The binder covered a patch of flavodoxin from Mycobacteriales where loops bearing tyrosine, methionine and leucine lay beside helices rich in charged side chains. All structures and binding effects here were computed rather than measured, and they may be mistaken.

Target sequence: MRSLIVCASRSHGNTRLVADRMAEVLDAEVVTPESVDPDTVGDYDLVGFGSGIYYMMADARLRKLIRLLPAADHHTAAFTFFTSGAREIPLLGYHRPIREKLEQKGFEVIGSFSCRGFDTVGPFGFIGGINRDRPNDHDLDRAAAFAARVRKRAAGSQAAS

Starting minibinder, 63 residues: MTPKQKAKIKAGLAFLKRKKEAGEGDPEEIEQLMKFGQYMLNNPDDVDDFEIRHFLEQVKALA

Computed backbone of the complex, before any changes:
Amino acid sequence: MRSLIVCASRSHGNTRLVADRMAEVLDAEVVTPESVDPDTVGDYDLVGFGSGIYYMMADARLRKLIRLLPAADHHTAAFTFFTSGAREIPLLGYHRPIREKLEQKGFEVIGSFSCRGFDTVGPFGFIGGINRDRPNDHDLDRAAAFAARVRKRAAGSQAAS
Amino acid sequence: MTPKQKAKIKAGLAFLKRKKEAGEGDPEEIEQLMKFGQYMLNNPDDVDDFEIRHFLEQVKALA
């Protein structure tokens, strides 16, 4: 199974930490949106798309790459992943536009992962609301577990064919 | 961005502003949606129909 992770990460590298942990599980190449040829992305068996969230949207560089992807019925398995330094509320559904656009391009989106901007470690997890050290080890362990589930789902789909 | 989409985004922002001034709903959620709508008006070439539809759906869910 040939896996790719496309990751747009700002200068502090928070999203890249998540991408690198998932890449260890998936044995995946990690590339930036600017460095990958859009025409080659659909040739992989599994592709992850991830970035930070800004103005309730994925990073502009990731959105630009996705716009450039060829539309074809390749049915390549895909997943999305997102990070934020602030409380990102999943009920706002910020992952939905990216999922829908990937599906329009011919990807089968099989999962989405996010790290929230704060951690509830014990009763003091609500103090201050600042999450300087995110993603923490727990977030990265959750990312690895998510990647393992996505790998299994993608492999099961290929075996059924 | 079409003129019709732009008008709908502006109407959505006016609704959110009224809701904020009335103290209704979650103020952080409203503020994030207002920033989203305003970003799209300021950067129309940076968004497409999927982001615009998502914004309008989130505004409608608050109505």

The binder met this surface with its second and third helices and the loop between them. The starting design served as the first running best.

The first mutant, K35->G in helix 2, was expected to bind about as well as the start. Lysine only grazed target Y55, as did glycine, so there was apparently little to lose. K35 stayed.

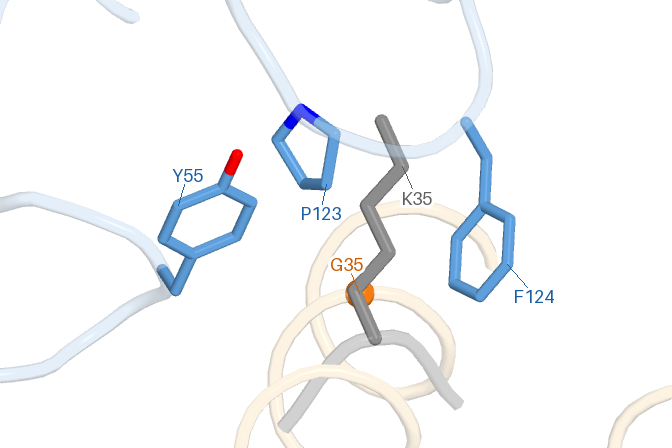
K35->G near target Y55, P123 and F124, with the old side chain in gray, the new one in orange and target residues in blue. Only one of the repeated predictions is pictured each time, with dashes for its possible hydrogen bonds; the text counts only contacts that most of the models share.

F50->K, in helix 3, was expected to make a much weaker binder. The phenylalanine had rested against target P97, E100, K101 and Q104, whereas the mutant could not be placed reliably on the target. Losing a nonpolar surface and bringing a positive charge near target K101 were both plausible causes. The substitution was dropped.

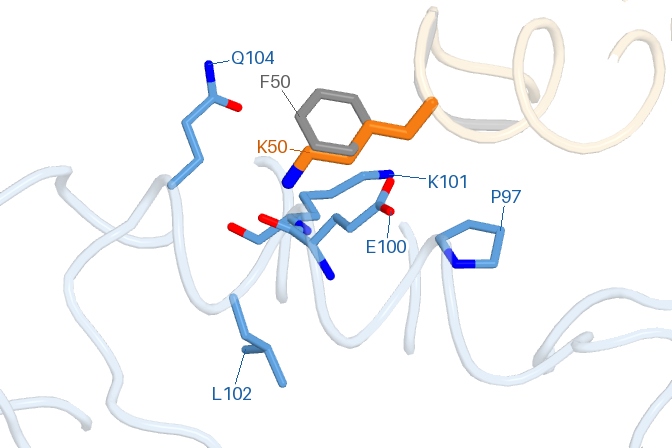
F50->K, laid onto the earlier design's pose, with target P97, E100, K101, L102 and Q104.

One position along, E51->F gave a weaker predicted binder and was also set aside. The glutamate had touched target M57 and formed a salt bridge with target K101. With phenylalanine the binding arrangement was uncertain, perhaps because a neutral ring could not replace that charge pair.

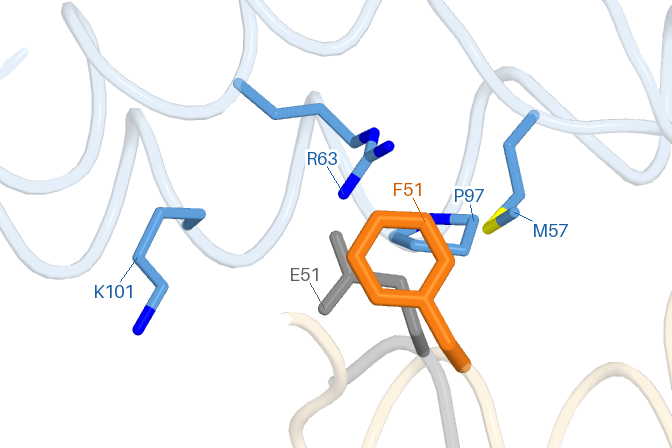
E51->F with target M57, R63, P97 and K101.

A mutant combining F36->Q in helix 2 with F50->I in helix 3 was expected to be a much stronger binder, and it became the running best. Binder F36 had lain against target M56 and M57, while glutamine lay against target Y55 and M56. The smaller, still nonpolar I50 kept target P97, E100 and K101 but no longer reached Q104.

Nearby, binder E51 gained a salt bridge with target R63, and binder H54 traded a hydrogen bond to the backbone of target G93 for one to target E100. Binder L33 and E51 lost their contacts with target M56 and M57, respectively. This mutant alone could not apportion the gain between its substitutions.

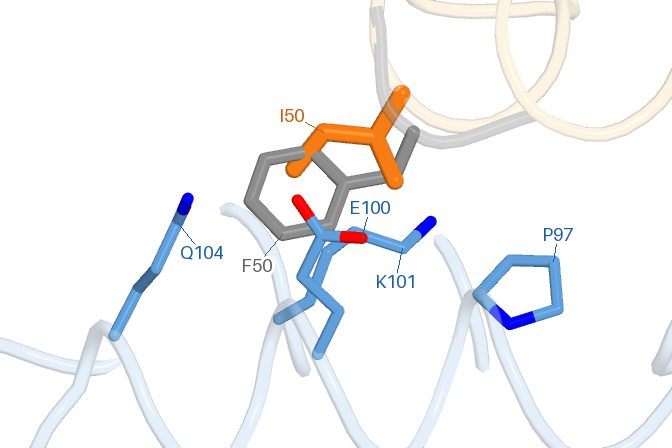
F50->I with target P97, E100, K101 and Q104.

With K35->M, predicted binding was essentially unchanged. Methionine settled against target Y55, which lysine had only brushed. Binder Q36 also reached target M57, and binder D48 paired with target R67. These added contacts brought no clear benefit, and lysine was retained.

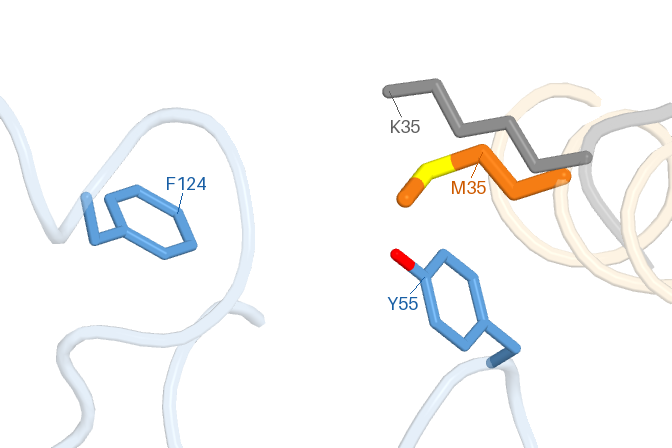
K35->M beside target Y55 and F124.

The E51->D mutant was expected to be a stronger binder and was carried forward. Glutamate had formed salt bridges with target R63 and K101. Aspartate, one methylene shorter, kept only the latter, while binder Q36 gained contact with target M57. The shorter acid may have held its charge in place with less loss of flexibility, but the contacts did not clearly explain the gain.

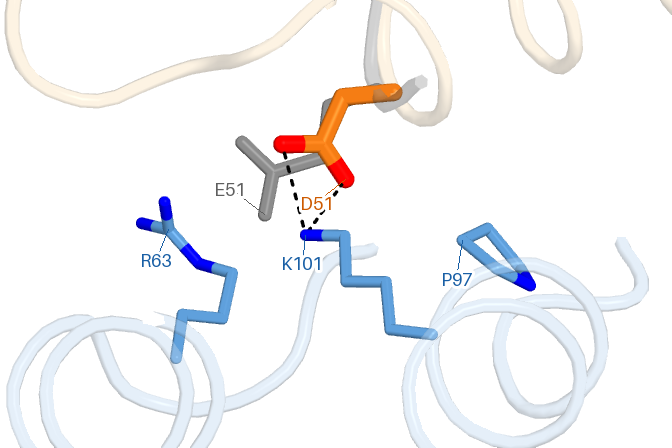
E51->D with target R63, P97 and K101.

Near the end of helix 3, A61->N left expected binding about where it was. Alanine had skimmed target L91, and asparagine made no lasting contact, suggesting a position at the fringe of the interface. The running best kept A61.

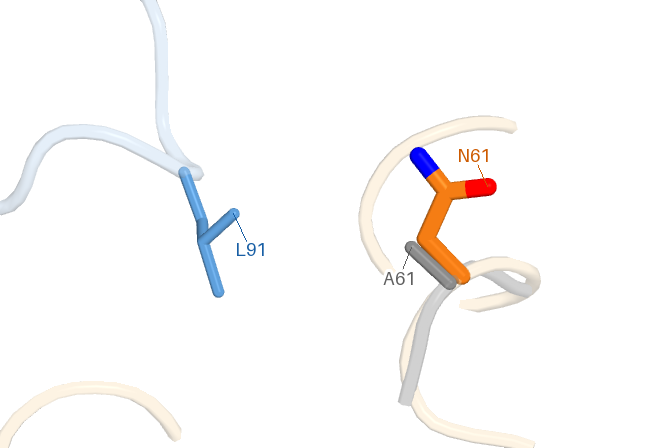
A61->N near target L91.

I50->W was expected to yield a much weaker binder and was not kept. Tryptophan met target P97, E100 and K101, just as isoleucine had, but its neighbors shifted. Binder D51 switched its salt bridge from target K101 to R63, binder R53 lost its bridge to target E100, and binder H54 left target R96. A new hydrogen bond from binder Q36 to the backbone of target M56, and contact between binder D48 and target R67, did not compensate. The bulky indole probably disturbed the surrounding charge pairs.

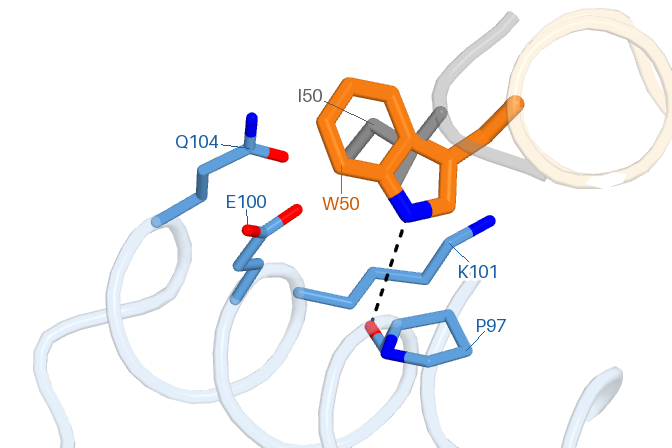
I50->W with target P97, E100, K101 and Q104.

In helix 2, E29->D produced a binder expected to be neither stronger nor weaker. Glutamate had lain along target I89 and L91, while aspartate formed a salt bridge with target R87 instead. The exchange appeared to be roughly even, and E29 remained.

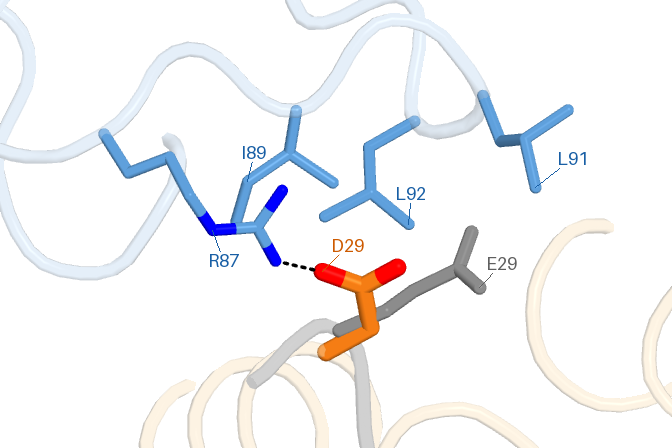
E29->D with target R87, I89, L91 and L92.

At the same position, E29->S was predicted to bind much like the running best and was not adopted. Serine gave up glutamate's contact with target I89 and L91 for a light touch on target I89 and L92. Neither length nor charge seemed to matter much here.

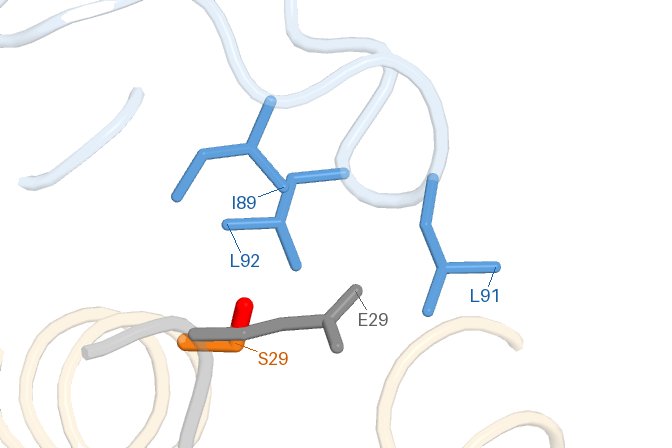
E29->S near target I89, L91 and L92.

In the binder's connecting loop, D48->M was expected to give a much weaker binder. Aspartate had made a salt bridge with target K101, and the methionine mutant had no dependable bound arrangement. The carboxylate may have helped anchor the loop, a job an uncharged side chain could not do in the same way. D48 stayed.

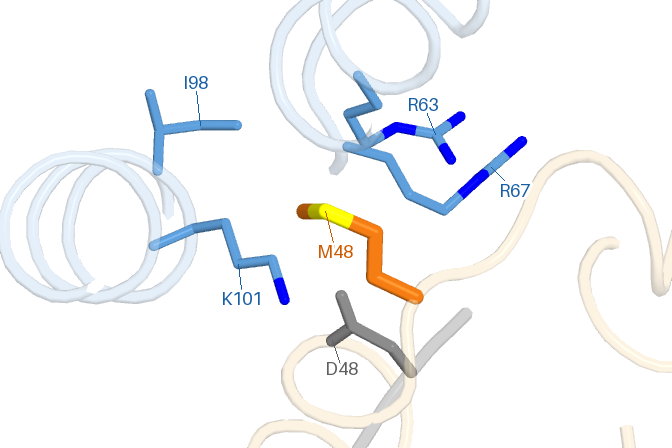
D48->M with target R63, R67, I98 and K101.

Next door, V47->Q made a stronger predicted binder, which became the running best. Valine had leaned on target M57, whereas the longer, polar glutamine hydrogen-bonded to target R63. The backbone of binder D46 gained a hydrogen bond to target R67, binder D48 came against that same arginine, and binder D51 added a salt bridge with target R63. Closer engagement of these arginines apparently outweighed the loss of a salt bridge from binder D26 to target R87 and a hydrogen bond from binder H54 to target E100.

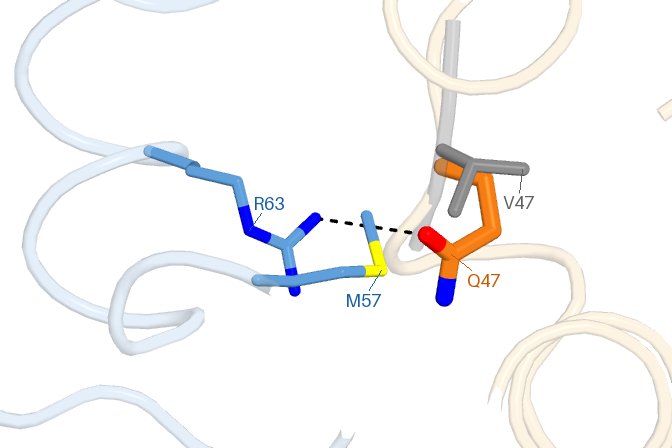
V47->Q beside target M57 and R63.

Y39->I, in helix 2, was expected to be a much weaker binder and was discarded. Both side chains contacted target Y55 and M57, but only tyrosine hydrogen-bonded to target R63. Binder Q47 also lost its bond to that arginine, and binder D48 and D51 parted from target R67 and M57, respectively. Tyrosine's reach and hydroxyl seemed to support the neighboring polar network.

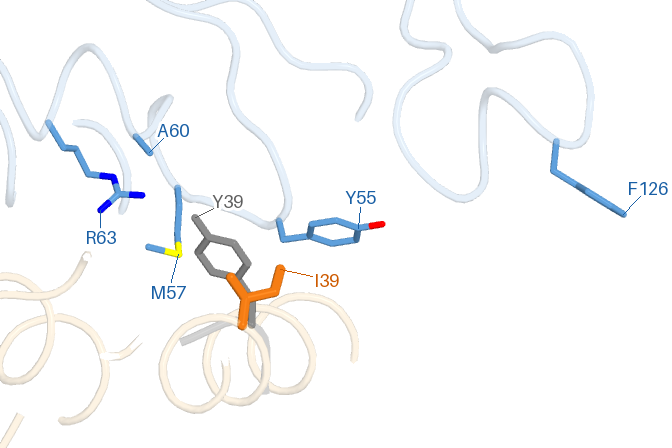
Y39->I with target Y55, M57, A60, R63 and F126.

Pairing E28->W with Y39->Q, both in helix 2, gave a mutant expected to bind more weakly. Binder E28 had made only glancing contact with target E88 and I89, while tryptophan rested on target A86 and I89. Binder Q39 stayed against target Y55 and M57 but lacked the bond to target R63, and binder Q47, D48 and D51 lost the same contacts as with Y39->I. That pattern pointed toward the missing tyrosine, although neither substitution was tested alone. Both were dropped.

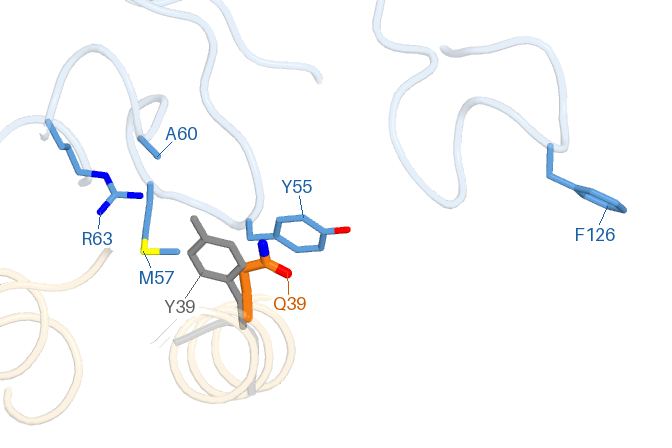
Y39->Q with target Y55, M57, A60, R63 and F126.

Q36->F restored the starting residue and was expected to make a much weaker binder. Glutamine had touched target M57, and phenylalanine covered both target M56 and M57. Binder D26 and D46 gained salt bridges with target R87 and R63, respectively, and binder Q47 met target M57. However, binder M40 left that methionine, and the hydrogen bonds from binder Y39 to target R63 and from the backbone of binder D46 to target R67 disappeared.

The ring may have crowded its neighbors out of position. This reversal showed that Q36, which was retained, mattered to predicted binding in its own right, at least in this background.

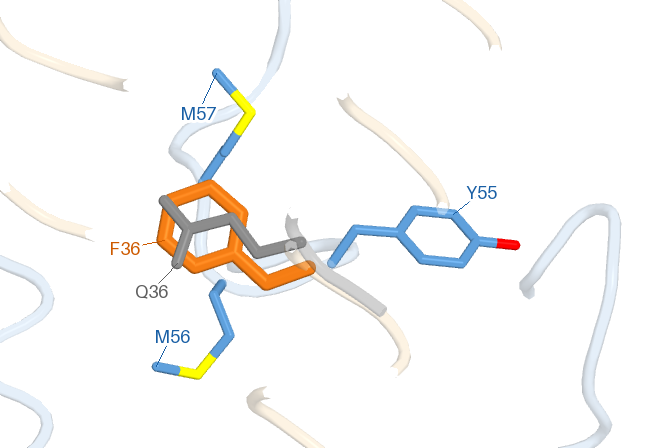
Q36->F with target Y55, M56 and M57.

For I50->Q, the expectation was a weaker binder. Isoleucine's close fit against target P97, E100 and K101 gave way to hydrogen bonds with target K101 and Q104. Binder Q36 also bonded to the backbone of target Y55, and binder E57 paired with target R96. These polar gains probably failed to replace nonpolar cover over the proline and the adjacent side-chain stems, and I50 stayed.

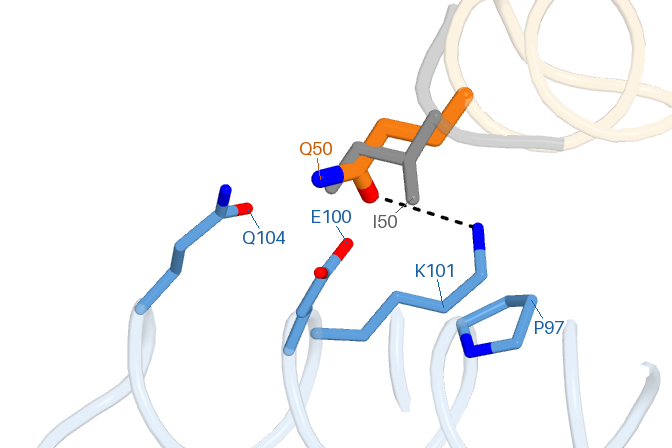
I50->Q with target P97, E100, K101 and Q104.

The D48->Y mutant was expected to be a much weaker binder and was set aside. Aspartate had lain against target R67 while pairing with target K101, and with tyrosine no trustworthy placement emerged. As with methionine, lost charge, added bulk or both could have been responsible.

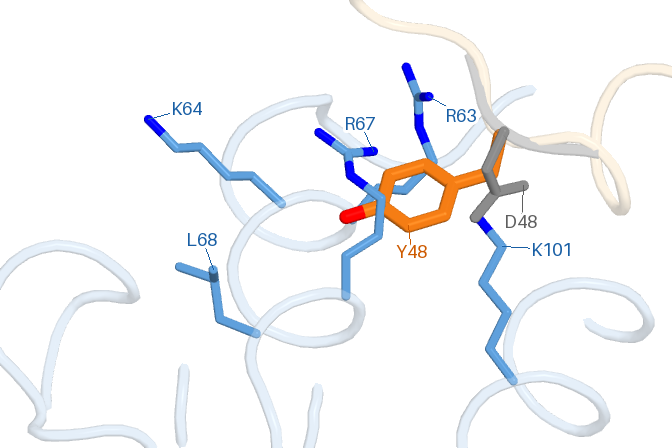
D48->Y, laid onto the earlier design's pose, with target R63, K64, R67, L68 and K101.

The best design overall carried F36->Q, V47->Q, F50->I and E51->D, and it was expected to be a much stronger binder than the start. Its interface was modelled with confidence.

Final sequence: MTPKQKAKIKAGLAFLKRKKEAGEGDPEEIEQLMKQGQYMLNNPDDQDDIDIRHFLEQVKALA

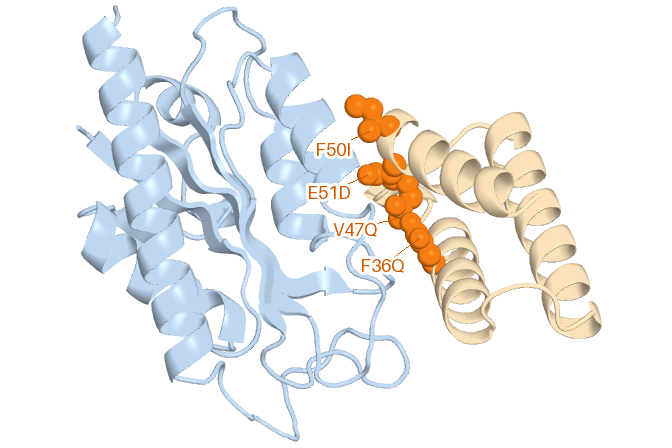
The final complex, with the target in pale blue, the binder in pale orange and the side chains that differ from the start as orange spheres.

Taken together, the predictions favored a polar, acidic binder surface facing target R63, R67 and K101, with glutamine at binder position 47 and aspartates at 48 and 51. Over the target loop bearing Y55, M56 and M57, they favored glutamine rather than phenylalanine at binder position 36, and a tyrosine at 39 that could also reach target R63. Against target P97, they favored a medium-sized nonpolar side chain, isoleucine, at binder position 50. Binder Q32, M40, D46, R53 and H54 completed the interface but were never varied, while the substitutions tried at binder positions 29, 35 and 61 made little difference.

The changes to avoid, by these predictions, were replacing the binder's acids at 48 or 51 with large uncharged residues, removing its tyrosine at 39, and putting lysine, glutamine or tryptophan at 50. A larger ring at binder position 36 or 50 was disfavored even though it still met the target, probably because it unsettled the polar contacts around it.